The target is a DUF5615 domain-containing protein from Halobacteria: MSKLLLDEHVSRICEHVLRDRGFDVSQAKDRFGEYTTDEELLQWCDRNDVVLVSNNARDFELLHRKTDHAGLLIYYDQSLPDDDPEGFARTVEEVFEQYGAEELRDEYVEIDTWYEWLQD

The starting nanobody, numbered sequentially along its chain: EVQLLESGGGEVQPGGSLRLSCAASGFTISRRSMSWYRQAPGKQREWVSTIPPGGSTKYAESVKGRFTISRDNAKNTLYLQMSSLRAEDTAVYYCATSKYLTPGYDPGYLDYWGQGTLVTVKP

Co-folded model of the target and the binder:
């Protein structure tokens, strides 16, 4: 079962839809204290084989270049998981189908582009 | 260092065929989405086709049924088989990919581009 950590304000609806698609989903705000840094989050993800989902492209792009991790799924359109939680979740599922969890290690995925790919 | 090198361009009559090649080094093409783009004189670069790792190819409407994208993983080479060529297909053709995992629909997300190969379809 592929494990996801949702960083930032991904809606509870999107979290629920991801679980329904077979992911083991947690939100960072539920598991970590308010002083936990992005680097600490990513290091925890690395150790626990958890793929991180975030809208914070600036910080995680920098960390991606210097820190090992189990995979980064980054979306740029802040509204995407709220406006289309089913489409967002389907996109995450497609990324895992294209690459597999092992091949996502140390990789940076641009979710918005895969979302558009899935639209005919 | 990532490098992409296109070849196979040339002059062809309308209705003719060409196969373009894109030799890749510095990464494994089967693990990235690989895209073809083209640019006619005075126009913006236009997406032509993409092959993602899963192999489910897509094409621009203007080339569907005439162009086929493929790859040879053993040679680390991307191909574009072009047939039924028309004058509007005249362009410099580029292969492209990203340092990130993306299907390559948006050229703003593509970091690596070849130098291009010219295809000229005579009027």
């Amino acid at each position: 079962m592929s494990k996801l950590l949702l960083d930032e304000h991904v809606s509870r609806i999107c979290e629920h839809v991801l679980r329904d698609r077979g992911f083991d989903v947690s939100q960072a705000k539920d598991r970590f204290g308010e002083y936990t840094t992005d680097e600490e989050l990513l290091q925890w993800c690395d150790r626990n084989d958890v793929v991180l989902v975030s809208n914070n492209a600036r910080d995680f792009e920098l960390l991606h270049r210097k820190t090992d991790h189990a995979g980064l799924l980054i979306y740029y359109d802040q509204s995407l998981p709220d406006d289309d939680p089913e489409g967002f979740a389907r996109t995450v599922e497609e990324v895992f189908e294209q690459y597999g969890a092992e091949e996502l290690r140390d990789e940076y995925v641009e979710i918005d582009t895969w979302y558009e790919w899935l639209q005919d | 260092e990532v490098q992409l090198l296109e070849s196979g361009g040339g002059e062809v009559q309308p209705g003719g065929s060409l196969r373009l090649s894109c030799a890749a080094s510095g990464f494994t093409i089967s693990r990235r989405s690989m895209s073809w783009y083209r640019q006619a004189p005075g126009k913006q670069r236009e997406w032509v086709s993409t092959i993602p790792p899963g192999g489910s190819t897509k094409y621009a409407e203007s080339v569907k049924g005439r162009f086929t994208i493929s790859r040879d993983n053993a040679k680390n080479t991307l191909y574009l088989q072009m047939s039924s060529l028309r004058a509007e297909d005249t362009a410099v053709y580029y292969c492209a990919t990203s340092k990130y995992l993306t299907p390559g629909y948006d050229p703003g997300y593509l970091d690596y581009w070849g130098q291009g190969t010219l295809v000229t379809v005579k009027p």

All structures and binding outcomes here are computed predictions, not measurements.

True or false: changing the starting binder by P to W at position 53, K to L at 58 and Y to H at 109 would favor binding? False; predicted binding is far worse. Originally, binder P53 rests on target Y99, K58 hydrogen-bonds to target W117's backbone, and Y109 lies against target E110 and T113. The mutant cannot be placed reliably, so no new contacts explain the loss. The starting design remains the current lead.

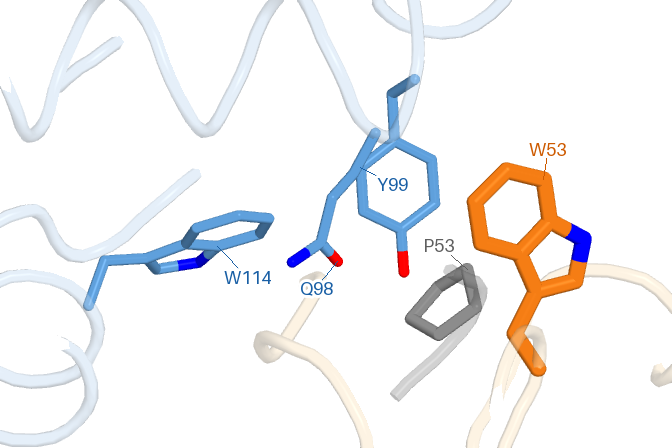
P to W at position 53 near target Q98, Y99 and W114, with the old side chain gray, the new orange and the target's residues blue. Throughout, dashed lines are the polar contacts of just the one model drawn; the discussion ignores those that don't recur across predictions.

Do T to S at position 102 and Y to R at 105 strengthen binding? Yes, the prediction improves greatly, and this candidate becomes the current lead. In CDR3, serine keeps threonine's hydrogen bond to target T113. Arginine trades tyrosine's packing on target E116 and W117 for a salt bridge to target D120, while binder R31 gains bonds to target E103's backbone and E107. Positive charge plausibly suits this acidic surface, though either mutation could be responsible.

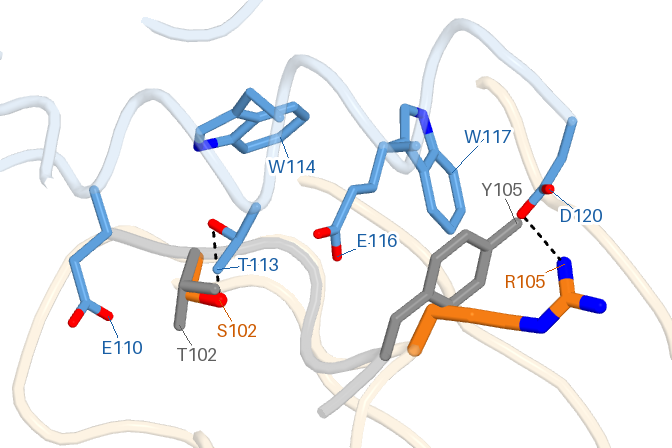
T to S at position 102 and Y to R at 105, near target T113, W117 and D120.

P to A at positions 52 and 103: keep or toss? Keep; modelled binding improves, and both carry forward. The alanines still touch target W114 and W117, although binder 52 leaves target Q98. Unlike proline, alanine has a backbone NH, which may explain binder A103's new backbone hydrogen bond to target T113.

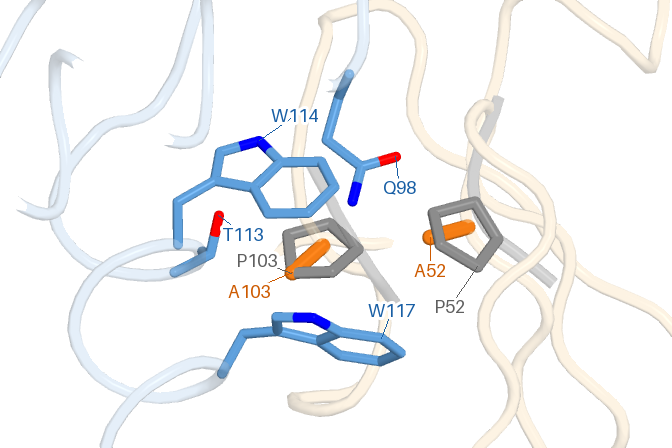
P to A at positions 52 and 103, near target T113, W114 and W117.

Relative to the current lead, would S to T at position 102 and A to P at 103 favor binding? No, they are predicted to disfavor it strongly. Threonine hydrogen-bonds to target T113, where serine sat against target E110 and T113. Proline preserves the packing but forfeits alanine's backbone hydrogen bond, a likely part of the cost.

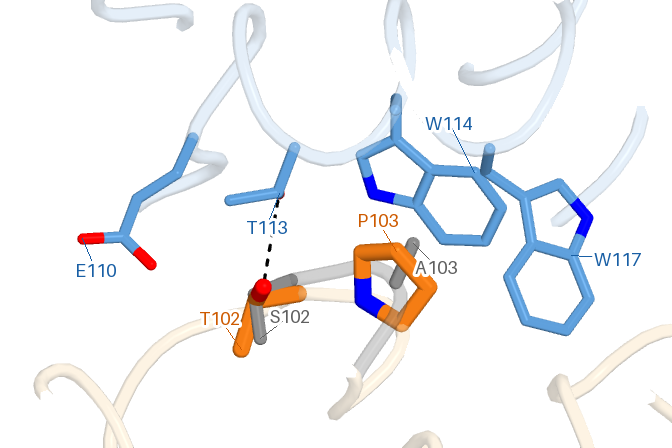
S to T at position 102 and A to P at 103, near target E110 and T113.

True or false: S to L at position 56 with K to S at 58 strengthens binding? False; computed binding weakens. In CDR2, leucine settles against target Q98 and W117, which serine only grazed. Binder S58 still touches target W117 but lacks lysine's hydrogen bond to its backbone, perhaps for want of reach.

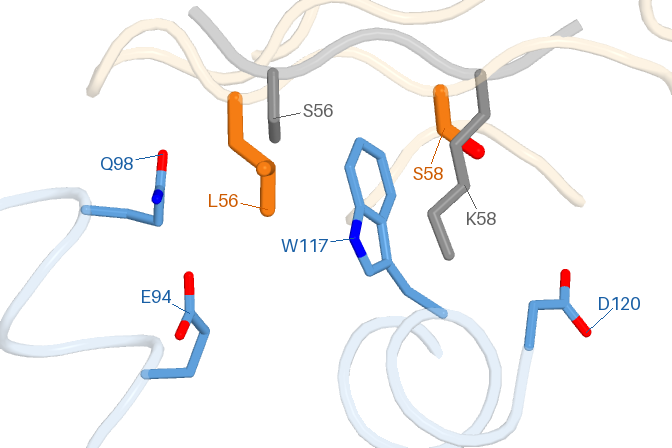
S to L at position 56 and K to S at 58, near target Q98 and W117.

S to P at position 33 and S to N at 102: keep or toss? Toss; predicted binding worsens. Proline fits more closely against target W114, and asparagine hydrogen-bonds to target E110. However, binder A103 loses its packing on target T113, and binder Y109 leaves target Y76 and E110, which may outweigh the gains.

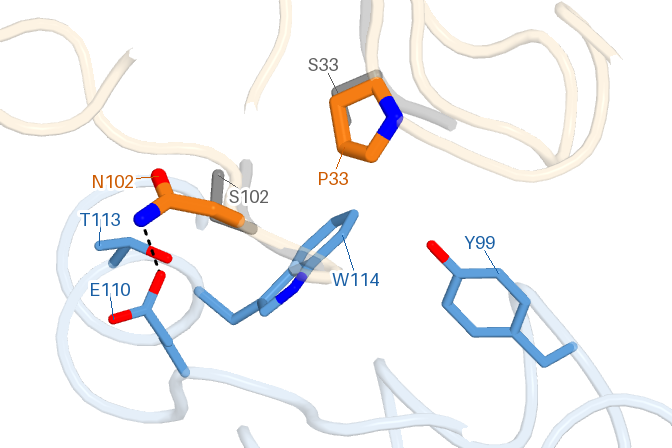
S to P at position 33 and S to N at 102, near target E110 and W114.

Would S to I at position 56, Y to L at 100 and A to M at 103 favor binding over the current lead? No; the prediction is about the same, so the lead stands. Isoleucine adds packing on target W117, leucine gives up tyrosine's contacts with target E61 and H64, and methionine retains the backbone hydrogen bond to target T113. Gains and losses may cancel.

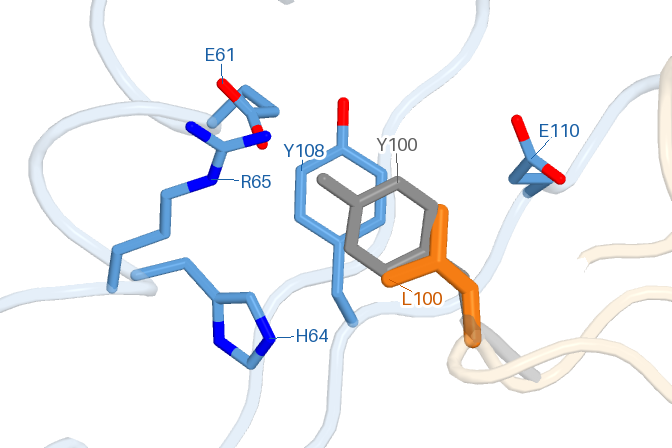
Y to L at position 100, near target E61, H64 and Y108.

Do S to D at position 56 and S to N at 102 strengthen binding? No, modelled binding is essentially unchanged, and neither is kept. Aspartate lies near the like charge of target E94, asparagine adds a hydrogen bond to target E110, and binder L101 loses its backbone bond to target W114. Asparagine therefore seems tolerable, at least in this pairing.

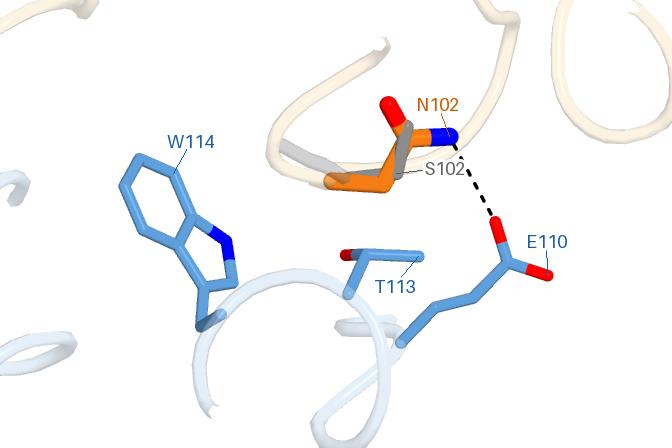
S to N at position 102, near target E110, T113 and W114.

R to K at position 31, K to I at 58 and L to Y at 101: keep or toss? Toss; expected binding falls sharply. Binder 31 loses its salt bridge to target E103, and binder 58 its hydrogen bond to target W117. Leucine nestled against target Y99, E107 and V109, pairing its backbone with the target strand at Y108 and E110; tyrosine holds only target Y108. The ring may be too bulky, though its effect is not isolated.

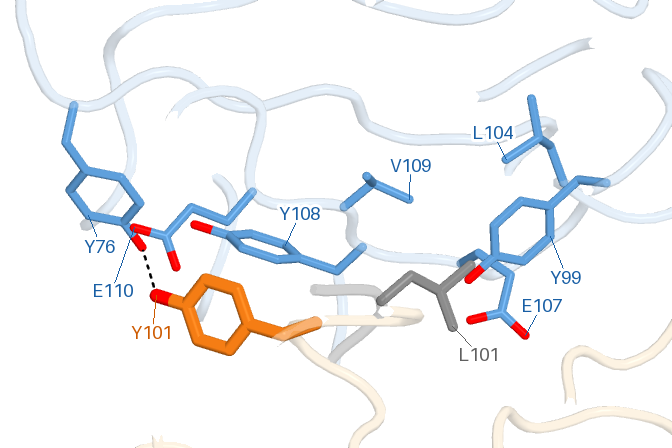
L to Y at position 101, near target Y99, Y108 and V109.

True or false: T to R at position 50 and A to I at 103 would favor binding? False; the prediction is far worse than the current lead's. Both original residues lie against target W117, so crowding is conceivable, but the candidate has no dependable pose to show it.

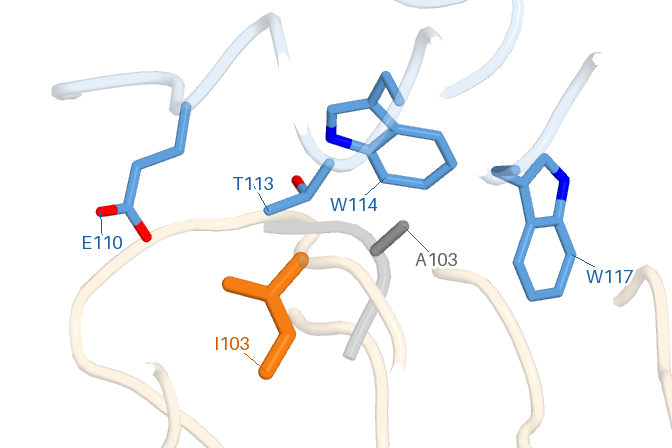
A to I at position 103, overlaid on the earlier design's pose near target T113, W114 and W117.

Do G to D at position 54, K to R at 99 and G to S at 104 strengthen binding? Yes, computed binding improves, making this the current lead. Aspartate keeps glycine's backbone bond to target Q98 and adds hydrogen bonding and packing there, despite nearby target E94's negative charge. Binder S104 now touches target T113, and binder S102 hydrogen-bonds to target E110. Lysine only brushed target E61, and arginine finds no lasting partner. The added polar contacts may explain the gain, but no single mutation can claim it.

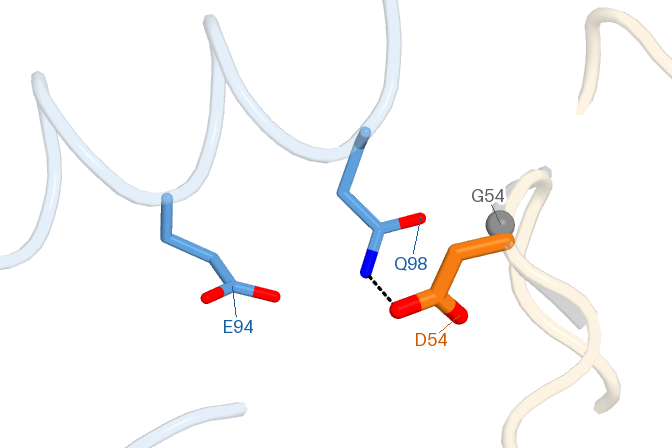
G to D at position 54, near target E94 and Q98.

A to T at position 52, P to F at 53 and S to F at 56: keep or toss? Toss; predicted binding is much weaker. Binder 52 and 53 both lose target W114, although F53 picks up target Q98. Binder F56 merely skims target W117, and D54's backbone bond to target Q98 disappears. This much added bulk probably displaces CDR2.

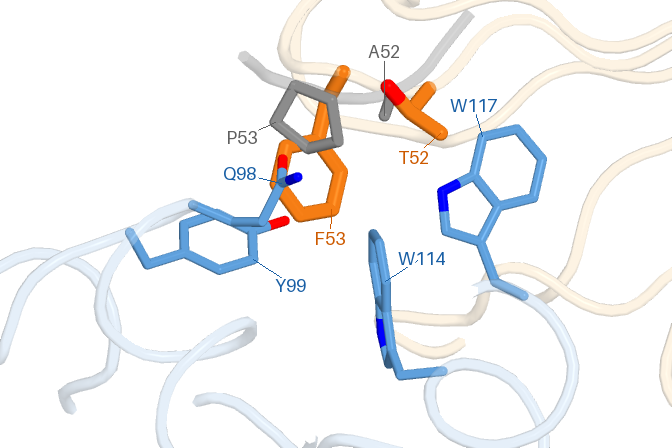
A to T at position 52 and P to F at 53, near target Q98, Y99 and W114.

Against the current lead, would Y to I at position 100 and A to L at 103 favor binding? No, they are expected to disfavor it. Isoleucine still meets target Y108 and E110 but has no hydroxyl to bond with target E61. Leucine adds packing on target T113, yet binder A52 loses target W114 and binder D54 loosens its contact with target Q98, suggesting knock-on costs in CDR2.

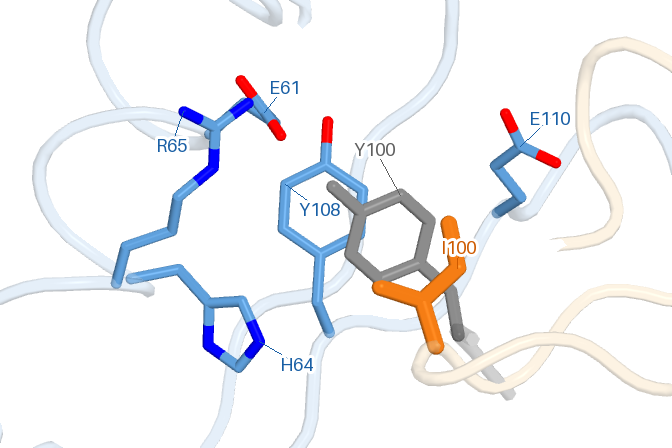
Y to I at position 100, near target E61, Y108 and E110.

True or false: A to P at positions 52 and 103, with S to T at 102, strengthens binding? False; modelled binding drops steeply. The lead uses these positions to contact target E110, T113, W114 and W117. No trustworthy pose emerges for this candidate, though the result echoes the earlier reversal at 102 and 103.

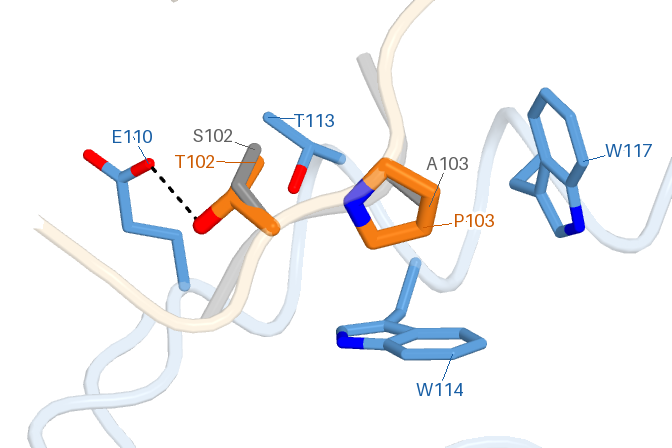
S to T at position 102 and A to P at 103, near target T113, W114 and W117.

P to L at position 53 and Y to Q at 100: keep or toss? Toss; the prediction is far worse. Leucine stays on target Y99 but exchanges target W114 for Q98. Glutamine retains target Y108 while losing target E61 and E110, so polarity alone seems a poor substitute for tyrosine's ring and hydroxyl. Either mutation could drive the loss.

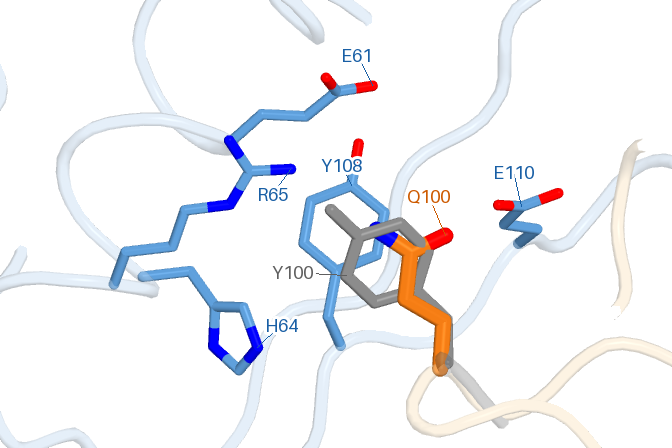
Y to Q at position 100, near target E61, Y108 and E110.

Would K to F at position 58 and Y to F at 109 favor binding? No, computed binding is far weaker. In the current lead, lysine bonds to target W117's backbone and forms a salt bridge with target D120, while tyrosine rests on target Y76, E110 and T113. Phenylalanine offers neither charge nor hydroxyl, but the candidate's placement is too uncertain to assign a cause.

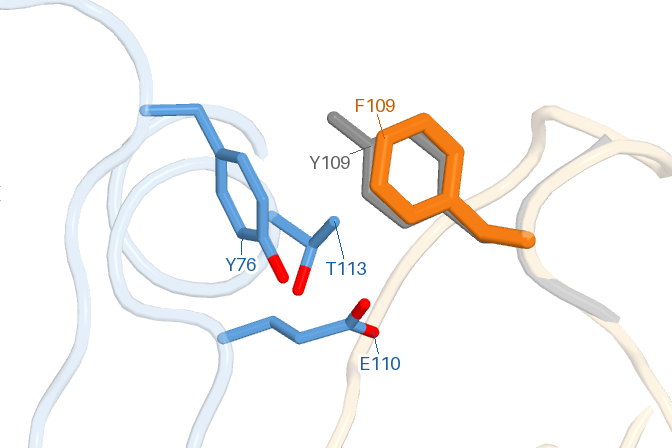
Y to F at position 109, near target Y76, E110 and T113.

The best design overall, predicted to bind far better than the start, carries A52, D54, R99, S102, A103, S104 and R105: EVQLLESGGGEVQPGGSLRLSCAASGFTISRRSMSWYRQAPGKQREWVSTIAPDGSTKYAESVKGRFTISRDNAKNTLYLQMSSLRAEDTAVYYCATSRYLSASRDPGYLDYWGQGTLVTVKP

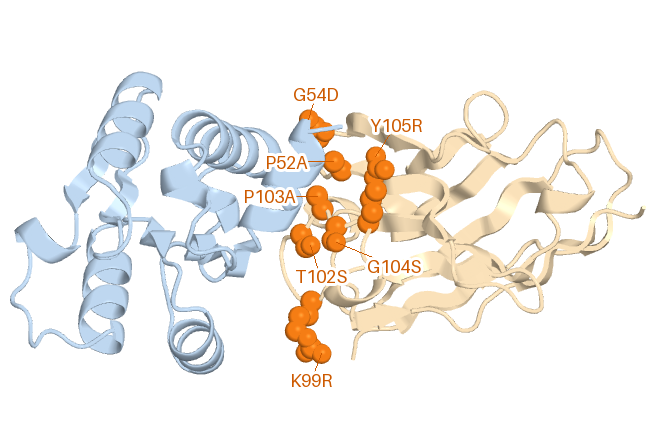
The final complex, with the target pale blue, the binder pale orange and side chains that differ from the start as orange spheres.

What, then, does this target want? The predictions favor binder L101 paired with the strand at target Y108 and E110, and binder Y100 reaching target E61. Against target W114 and W117, they favor alanines at binder 52 and 103, with P53 alongside and 103's backbone free to bond to target T113. They also favor D54 at target Q98, serines at 102 and 104 and Y109 around target T113, and basic R31, R32, K58 and R105 facing the target's acidic E103, E107 and D120.

They argue against restoring T102 and P103 together, adding bulk at binder 52, 53 or 101, and replacing K58 with an uncharged residue. Because every candidate combines mutations, each single-position preference remains an inference.